A phenylalanine in a loop of the target lay at the heart of this site, in contact with several side chains of one binder helix. The target was a tumor necrosis factor receptor superfamily member 14-like protein from the righteye flounders (Pleuronectidae), and the binder was a helical miniprotein of 65 residues. All structures and outcomes here were computed, so any gain or loss in binding is a prediction and not a measurement.

Target sequence: MNLRSKHLEAASLLIVLVKVFRVNMWTCHPTEYQMGNECCPLCPSGTHVKTHCTEFRSTSCMPCVNDTYMNLPTGLNKCFPCTTCGSDSGLKTNTLCTAATDSVCEPLQGFYCIDRIGNHCAAAKKQCQPGQYIKHRRTPLTDALTAVTEHFLMGRLRLVDHTHNVNHKTFS

Starting binder: MDQAEELLEMAGQTMRFIRQAQRQIARARRSGRRPSRETVRHLASLLRFYRGLARELAEVLERAA

Backbone model:
């Protein structure tokens, strides 16, 4: 029992160490994505995958259809829907959506941005008039807390999917 | 392959790109650099897309029940 238990424990540690030392056999080159046991070339921005690669042929790509985009090279077979800049949300379009870039929103006149990502304003709020007594919101802190909450929720979904999609041999 | 299997496979691939973007952001922060705006916007796009896939999958599964 004790000798057998020590062998099982050592074998388990050795298996873990071998899997950690495997140079990410499921990690493809940065210009590729994993499809089954294959590494396929990514489709360029503005396109999506039509057919995944096989041993005998490379990835086939198609342009994003109207009202969709792909802003980086991709292994997805569908493009993202373009963001709409709703005037009911205090936003207007700064830059129109293209196949390679999402639309960029900016606040309407009399509004200020409360959730900004680069040049894009995701949410806006009406400015207070001079001389009015109005509560002020601390937009940067609120936006940071929202981003952390979203990240935490995606981490929870990740944990539920843990056993199917785990490359947890990496310790980080 | 049925619709649920296609959605699940696409969700898995989307999650791979989410993790890749998150690692890029974390690497930049550890080195004291700001993550690129392109990567941050791409991560936001991936997260919205993943949420949409999850919603669609739930609808497909409820119709099958």
């Amino acid at each position: 029992m004790n000798l057998r238990s020590k062998h099982l424990e050592a074998a388990s540690l050795l298996i873990v160490l071998v899997k950690v030392f495997r140079v990410n056999m499921w990690t493809c080159h940065p210009t590729e994505y994993q499809m089954g046991n294959e590494c396929c070339p990514l489709c360029p921005s503005g396109t999506h995958v039509k057919t995944h690669c096989t041993e005998f042929r490379s990835t086939s790509c198609m342009p994003c259809v109207n009202d969709t985009y792909m802003n980086l090279p991709t292994g997805l077979n569908k493009c993202f829907p373009c963001t709409t800049c709703g005037s009911d949300s205090g936003l207007k379009t700064n830059t129109l959506c293209t196949a390679a870039t999402d639309s960029v929103c900016e606040p309407l006149q009399g509004f200020y941005c409360i959730d900004r990502i680069g040049n894009h304003c995701a949410a806006a709020k009406k400015q207070c008039q001079p001389g009015q007594y109005i509560k002020h919101r601390r937009t940067p802190l609120t936006d940071a807390l929202t981003a952390v909450t979203e990240h935490f929720l995606m981490g929870r979904l990740r944990l539920v999917d843990h056993t199917h999609n785990v490359n947890h041999k990496t310790f980080s | 392959m049925d619709q649920a299997e296609e959605l699940l496979e696409m969700a898995g691939q989307t999650m791979r790109f989410i993790r890749q973007a998150q690692r890029q952001i974390a690497r930049a922060r550890r080195s004291g650099r700001r993550p690129s705006r392109e990567t941050v916007r791409h991560l936001a796009s991936l997260l919205r897309f993943y949420r949409g896939l999850a919603r669609e999958l739930a609808e497909v599964l409820e119709r099958a029940a």

That phenylalanine, F80, met H42, S45, L46 and F49 from the binder's second helix, while binder F17 on the first helix nestled among target Y33, L42, G75 and L76. Each step was compared with the reference, the best design up to that point. Changes always name binder residues.

G12A+E38V+F49S scored far below the starting design, and no reliable complex was predicted. Binder F49 had rested against target K78 and F80, whereas G12 and E38 made little or no contact. Trading that ring for a small polar serine was a plausible cause, though not one tested alone.

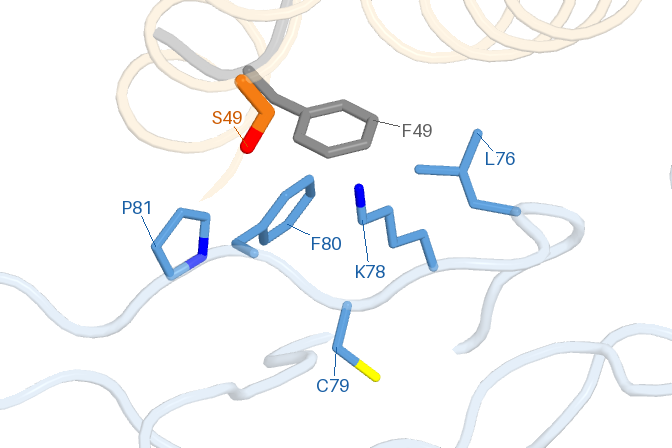
F49S laid onto the earlier pose near target K78 and F80, with the old side chain gray, the new one orange and target residues blue. Here and below, any dashes link polar atoms that lie close in one sampled model; the text follows the consensus of the predictions, so the two can differ.

M10E+R37D outperformed the start in silico and became the reference. Methionine had simply leaned on target K78; glutamate formed a salt bridge with it and a hydrogen bond to N77, polar partners that suit a carboxylate. D37 kept the contact with target G118, and as the binder resettled, its R41 paired with target D102. Either change could have contributed.

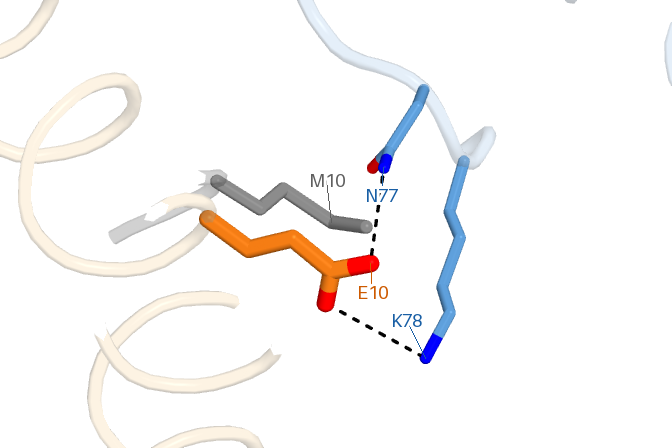
M10E beside target N77 and K78.

With T14K+H42W, the binder was much less likely to bind, by the model, and had no dependable placement. Binder H42 had hydrogen-bonded to target N71 and touched L72 and F80. Tryptophan may have been too large there, or lysine ill suited to a position that grazed the hydrophobic target L76.

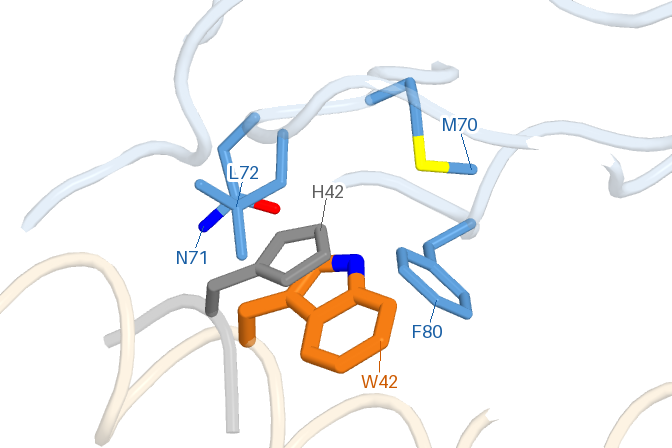
H42W with target N71, L72 and F80.

F17Y+F49W was far inferior by the score. Y17 gained a hydrogen bond to the backbone of target G75 but left Y33, and W49 extended to P81. The binder moved, and its E10 lost hold of target N77, suggesting that the larger rings made their new contacts at the expense of existing ones.

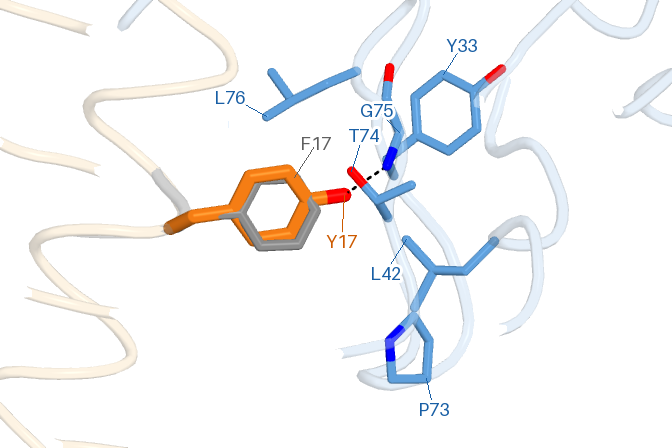
F17Y near target Y33, L42, G75 and L76, with the old binder laid onto the new pose.

E10A+R41K+H42F underperformed in silico. Alanine gave up the bonds to target N77 and K78. Lysine found target N119 but lost arginine's salt bridge to D102 and hydrogen bond to the S103 backbone, while phenylalanine kept L72 and F80 without bonding to N71. Polar links vanished at every changed position, so the cost could not be assigned to one.

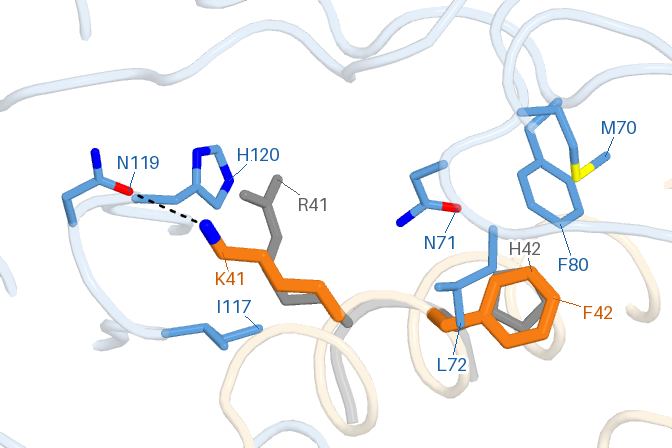
R41K and H42F among target N71, L72, F80, I117, N119 and H120.

D37Q+S45D scored well below the reference. D45 preserved serine's hydrogen bond to target Y69 but brought a negative charge close to target D102, a likely source of repulsion. Q37 only skimmed target I117 and G118, and the shifted binder lost its contacts with N77.

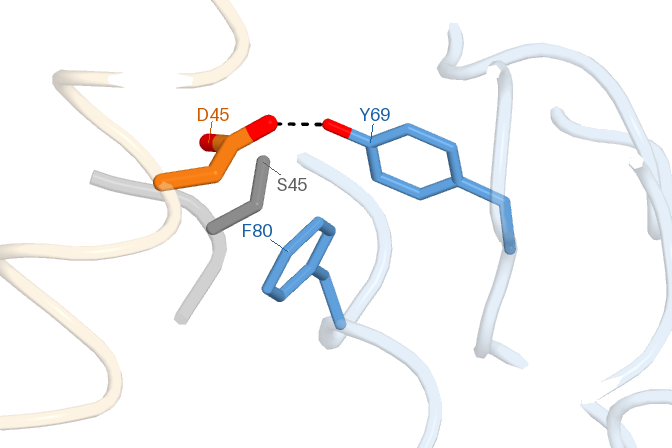
S45D next to target Y69 and F80.

By the score, E10S+E56L was inferior. Serine still hydrogen-bonded to target N77 but, short and uncharged, could not replace the salt bridge to K78. Position 56 had no lasting contact in either form. Binder F17 also slipped away from target Y33, which may have added to the loss.

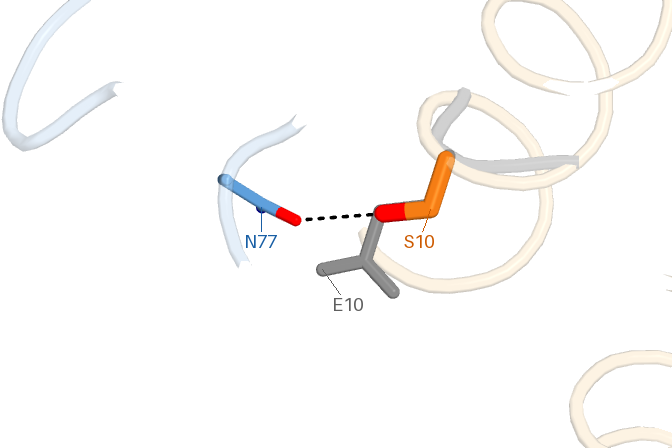
E10S at target N77, with the old binder laid onto the new pose.

L7Y+R34Y+A44M made the design far less likely to bind, by the model, which found no trustworthy arrangement for the pair. None of the replaced residues had consistently touched the target, so the contacts offered no explanation.

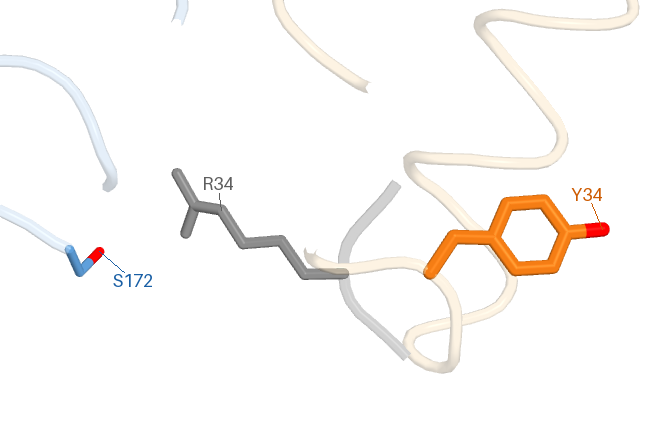
R34Y laid onto the earlier pose, with target S172.

Q13L+S45A scored above the reference and took its place. Both changes surrendered a hydrogen bond, Q13 to the backbone of target Q34 and S45 to target Y69. Leucine now lay against target Y33 and alanine remained against F80, so nonpolar side chains may have suited these aromatic surfaces better. In the adjusted pose, binder E10 exchanged its K78 salt bridge for a hydrogen bond to target H52, and binder D37 reached I117.

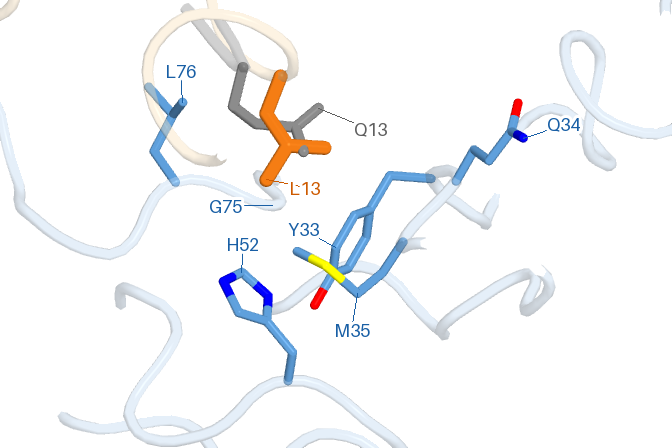
Q13L among target Y33, Q34, M35 and L76.

E6W+T14V+F17L underperformed the new reference in silico. W6 picked up target H52, and V14, like threonine, only brushed L76. L17 retained target L76 but lost Y33, L42 and G75. That smaller footprint might have mattered, but the changes were not separated.

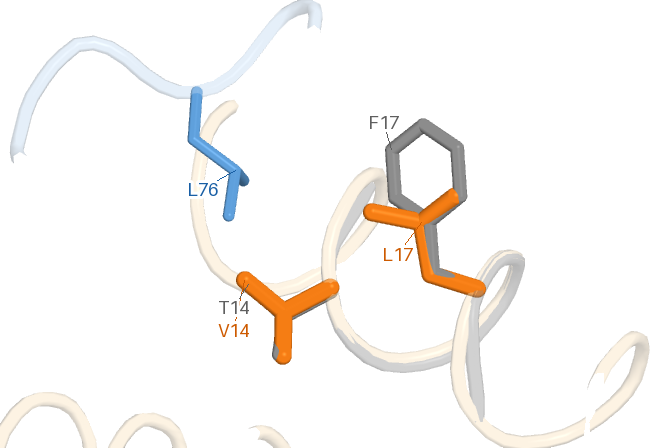
F17L and T14V near target L76, with the old binder laid onto the new pose.

For A45I+E56V, the score fell far below the reference, and the model could not place the binder with confidence. Binder A45 sat directly against target F80, where a branched isoleucine may not have fitted. E56 had only fleeting contact with target K78.

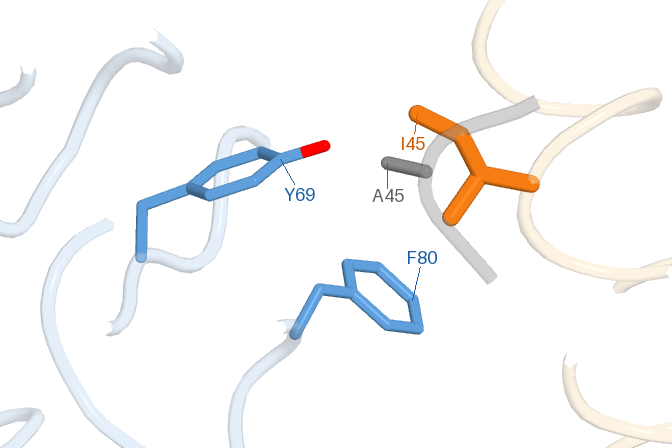
A45I facing target Y69 and F80.

E9Y+E10W+R16Y was markedly inferior by the score. Y9 bonded to the backbone of target Q34 and met M35 and H52, while W10 spread over H52, L76 and N77 without glutamate's hydrogen bonds. Y16 had no stable partner. The added bulk may have displaced the binder, whose D37 lost target I117.

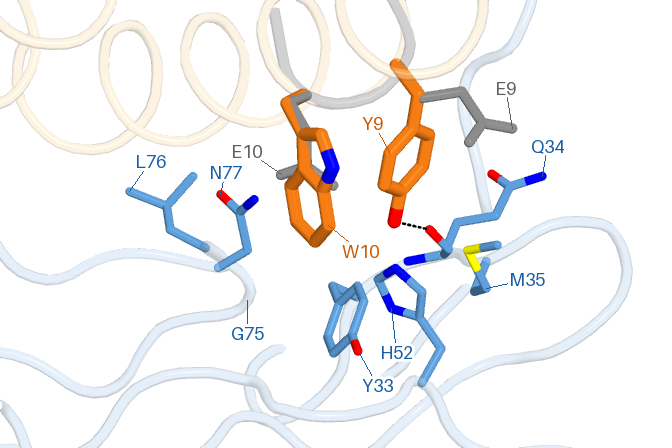
E10W and E9Y near target Q34, M35, H52, L76 and N77, with the old binder laid onto the new pose.

E9Q+H42Y+G52E was more likely to bind, by the model, and was carried forward as the reference. Q9 settled against target M35, which glutamate had hardly reached. Y42 kept target L72 and F80, a good setting for an aromatic ring, though the hydrogen bond to N71 disappeared. E52 made no regular contact, but replacing glycine may have steadied the helix. No single change could be credited.

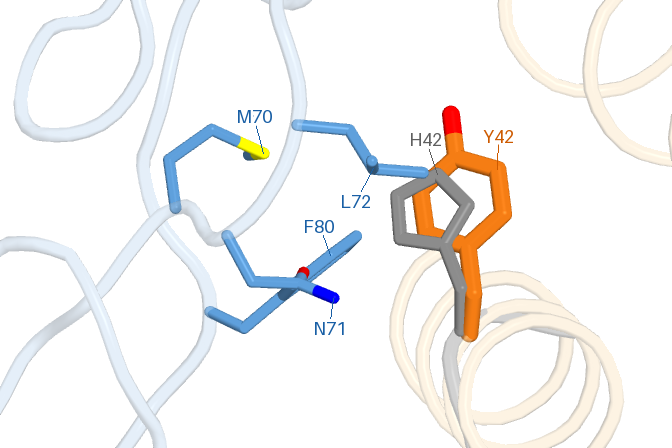
H42Y beside target N71, L72 and F80.

F17A+F49Y scored about level with the reference, which was kept. Y49 held the same target residues as phenylalanine: L76, K78 and F80. Alanine lost everything F17 had touched, yet the binder shifted and gained contacts through E10, E38 and R41. Either these or the tyrosine compensated, or F17 mattered less than its footprint implied.

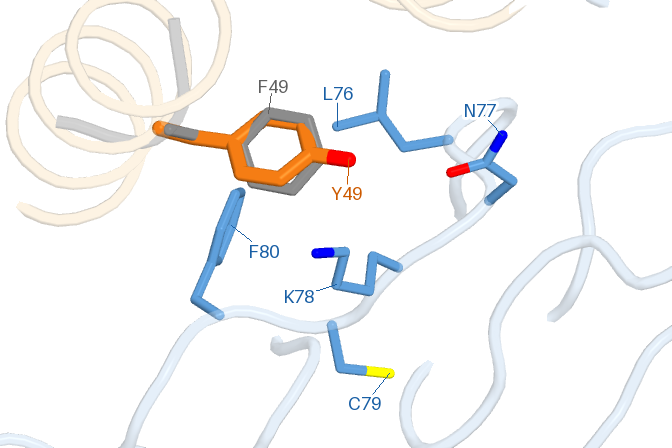
F49Y against target L76, K78 and F80.

R16Q+Q22E made little difference in silico and was not adopted. Glutamine preserved arginine's hydrogen bond to the backbone of target Q34, suggesting that the bond needed a donor but no positive charge. Position 22 stayed out of the interface.

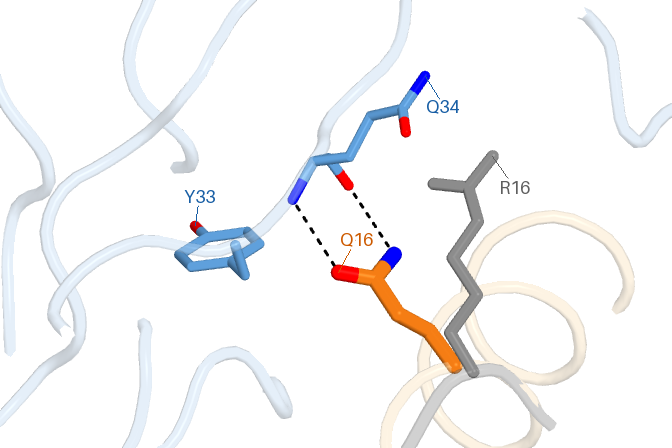
R16Q near target Y33 and Q34, with the old binder laid onto the new pose.

L13I+L46N underperformed by a wide margin in silico. Isoleucine kept target Y33 but exchanged M35 for G75, and binder F17 moved off Y33. N46 still touched target F80, but put a polar amide where leucine had offered a hydrophobic surface. Either substitution could have spoiled the fit.

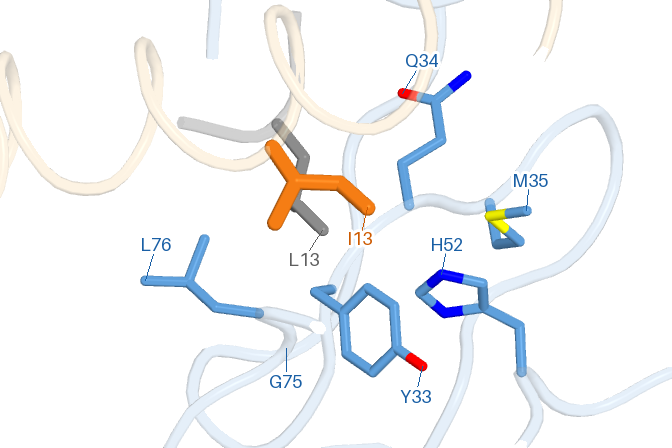
L13I among target Y33, M35 and G75, with the old binder laid onto the new pose.

The model rated L13M+R41M less likely to bind than the reference. M13 held target Y33 but not M35. M41 still lay along target I117 and H120 but could make neither the D102 salt bridge nor the S103 hydrogen bond. Lysine had lost those same links, which pointed to a role for arginine's guanidinium group.

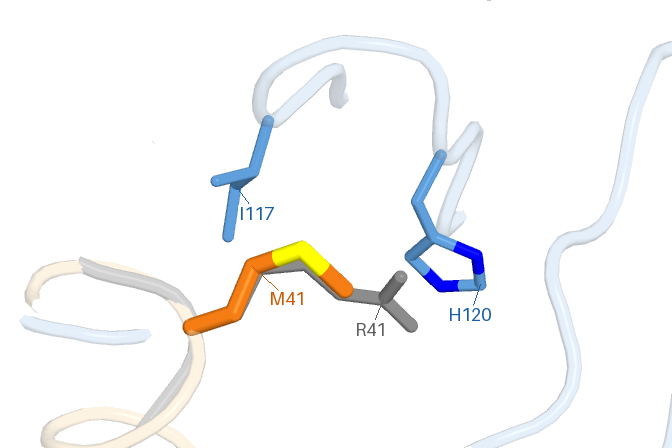
R41M by target I117 and H120, with the old binder laid onto the new pose.

E10L+R16Q was comparable by the score, leaving the reference in place. Leucine traded target H52 and N77 for hydrophobic contact with L76, and Q16 again bonded to the Q34 backbone. A salt bridge that the reference made between binder E56 and target K78 was lost. Position 10 apparently had a workable nonpolar option in this background.

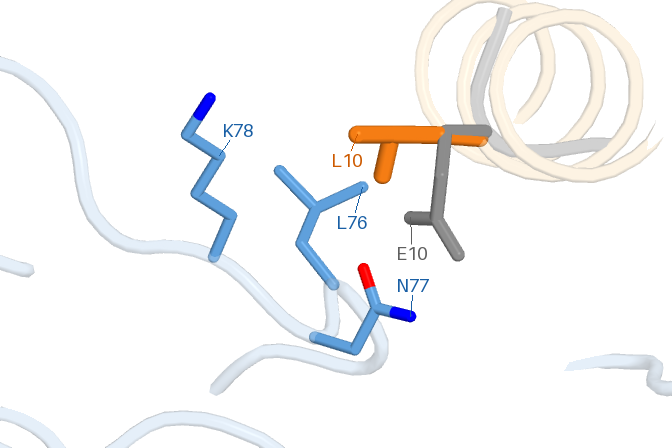
E10L near target L76, N77 and K78, with the old binder laid onto the new pose.

R16Y+A45E scored far below the reference. Y16 abandoned the Q34 hydrogen bond for target M25 and Y33, and binder E56 lost target K78. E45 stayed against F80 but, like aspartate before it, approached the negative charge of target D102, so repulsion was again a reasonable suspect.

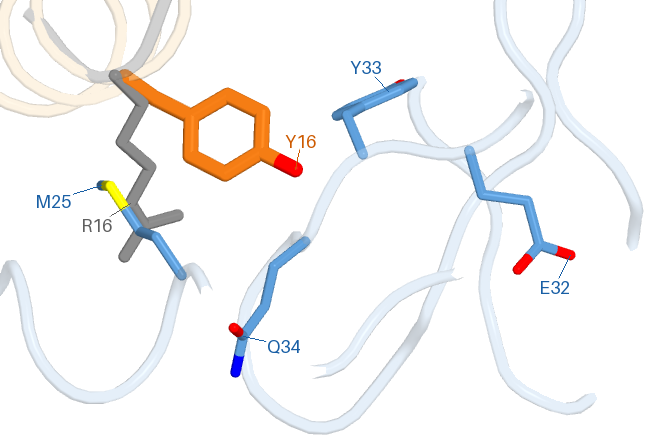
R16Y among target M25, Y33 and Q34, with the old binder laid onto the new pose.

The best design overall was the one reached with E9Q+H42Y+G52E, carrying E9Q+M10E+Q13L+R37D+H42Y+S45A+G52E relative to the start. It scored far above the starting design, and its interface was predicted with confidence.

Final binder: MDQAEELLQEAGLTMRFIRQAQRQIARARRSGRRPSDETVRYLAALLRFYRELARELAEVLERAA

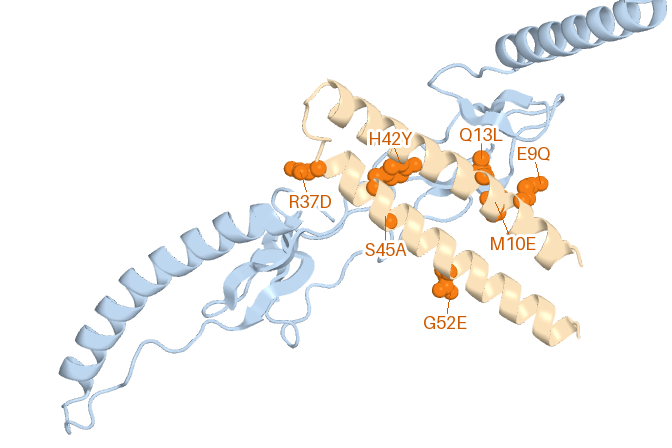
The whole final complex, with the target pale blue, the binder pale orange and side chains that differ from the start as orange spheres.

The predictions favored a largely hydrophobic cradle for target F80: tyrosine at binder position 42, a small alanine at 45, leucine at 46, and phenylalanine or perhaps tyrosine at 49. Beside it they favored arginine at 41, bonded to target D102 and S103, with binder D37 and V40 against target I117. On the first helix, they favored Q9 and L13 against the target's Y33 and M35 patch, and a hydrogen-bond donor, arginine or glutamine, at 16. Position 10 accepted glutamate for target H52 and N77, or leucine for L76. Binder F17 made broad contact, although one design did about as well without it.

Because changes always came in groups, the warnings remained inferences. The predictions argued against an acidic or branched side chain at 45, tryptophan at 42 or 49, small polar residues at 46 or 49, tyrosine at 16, and replacing arginine at 41.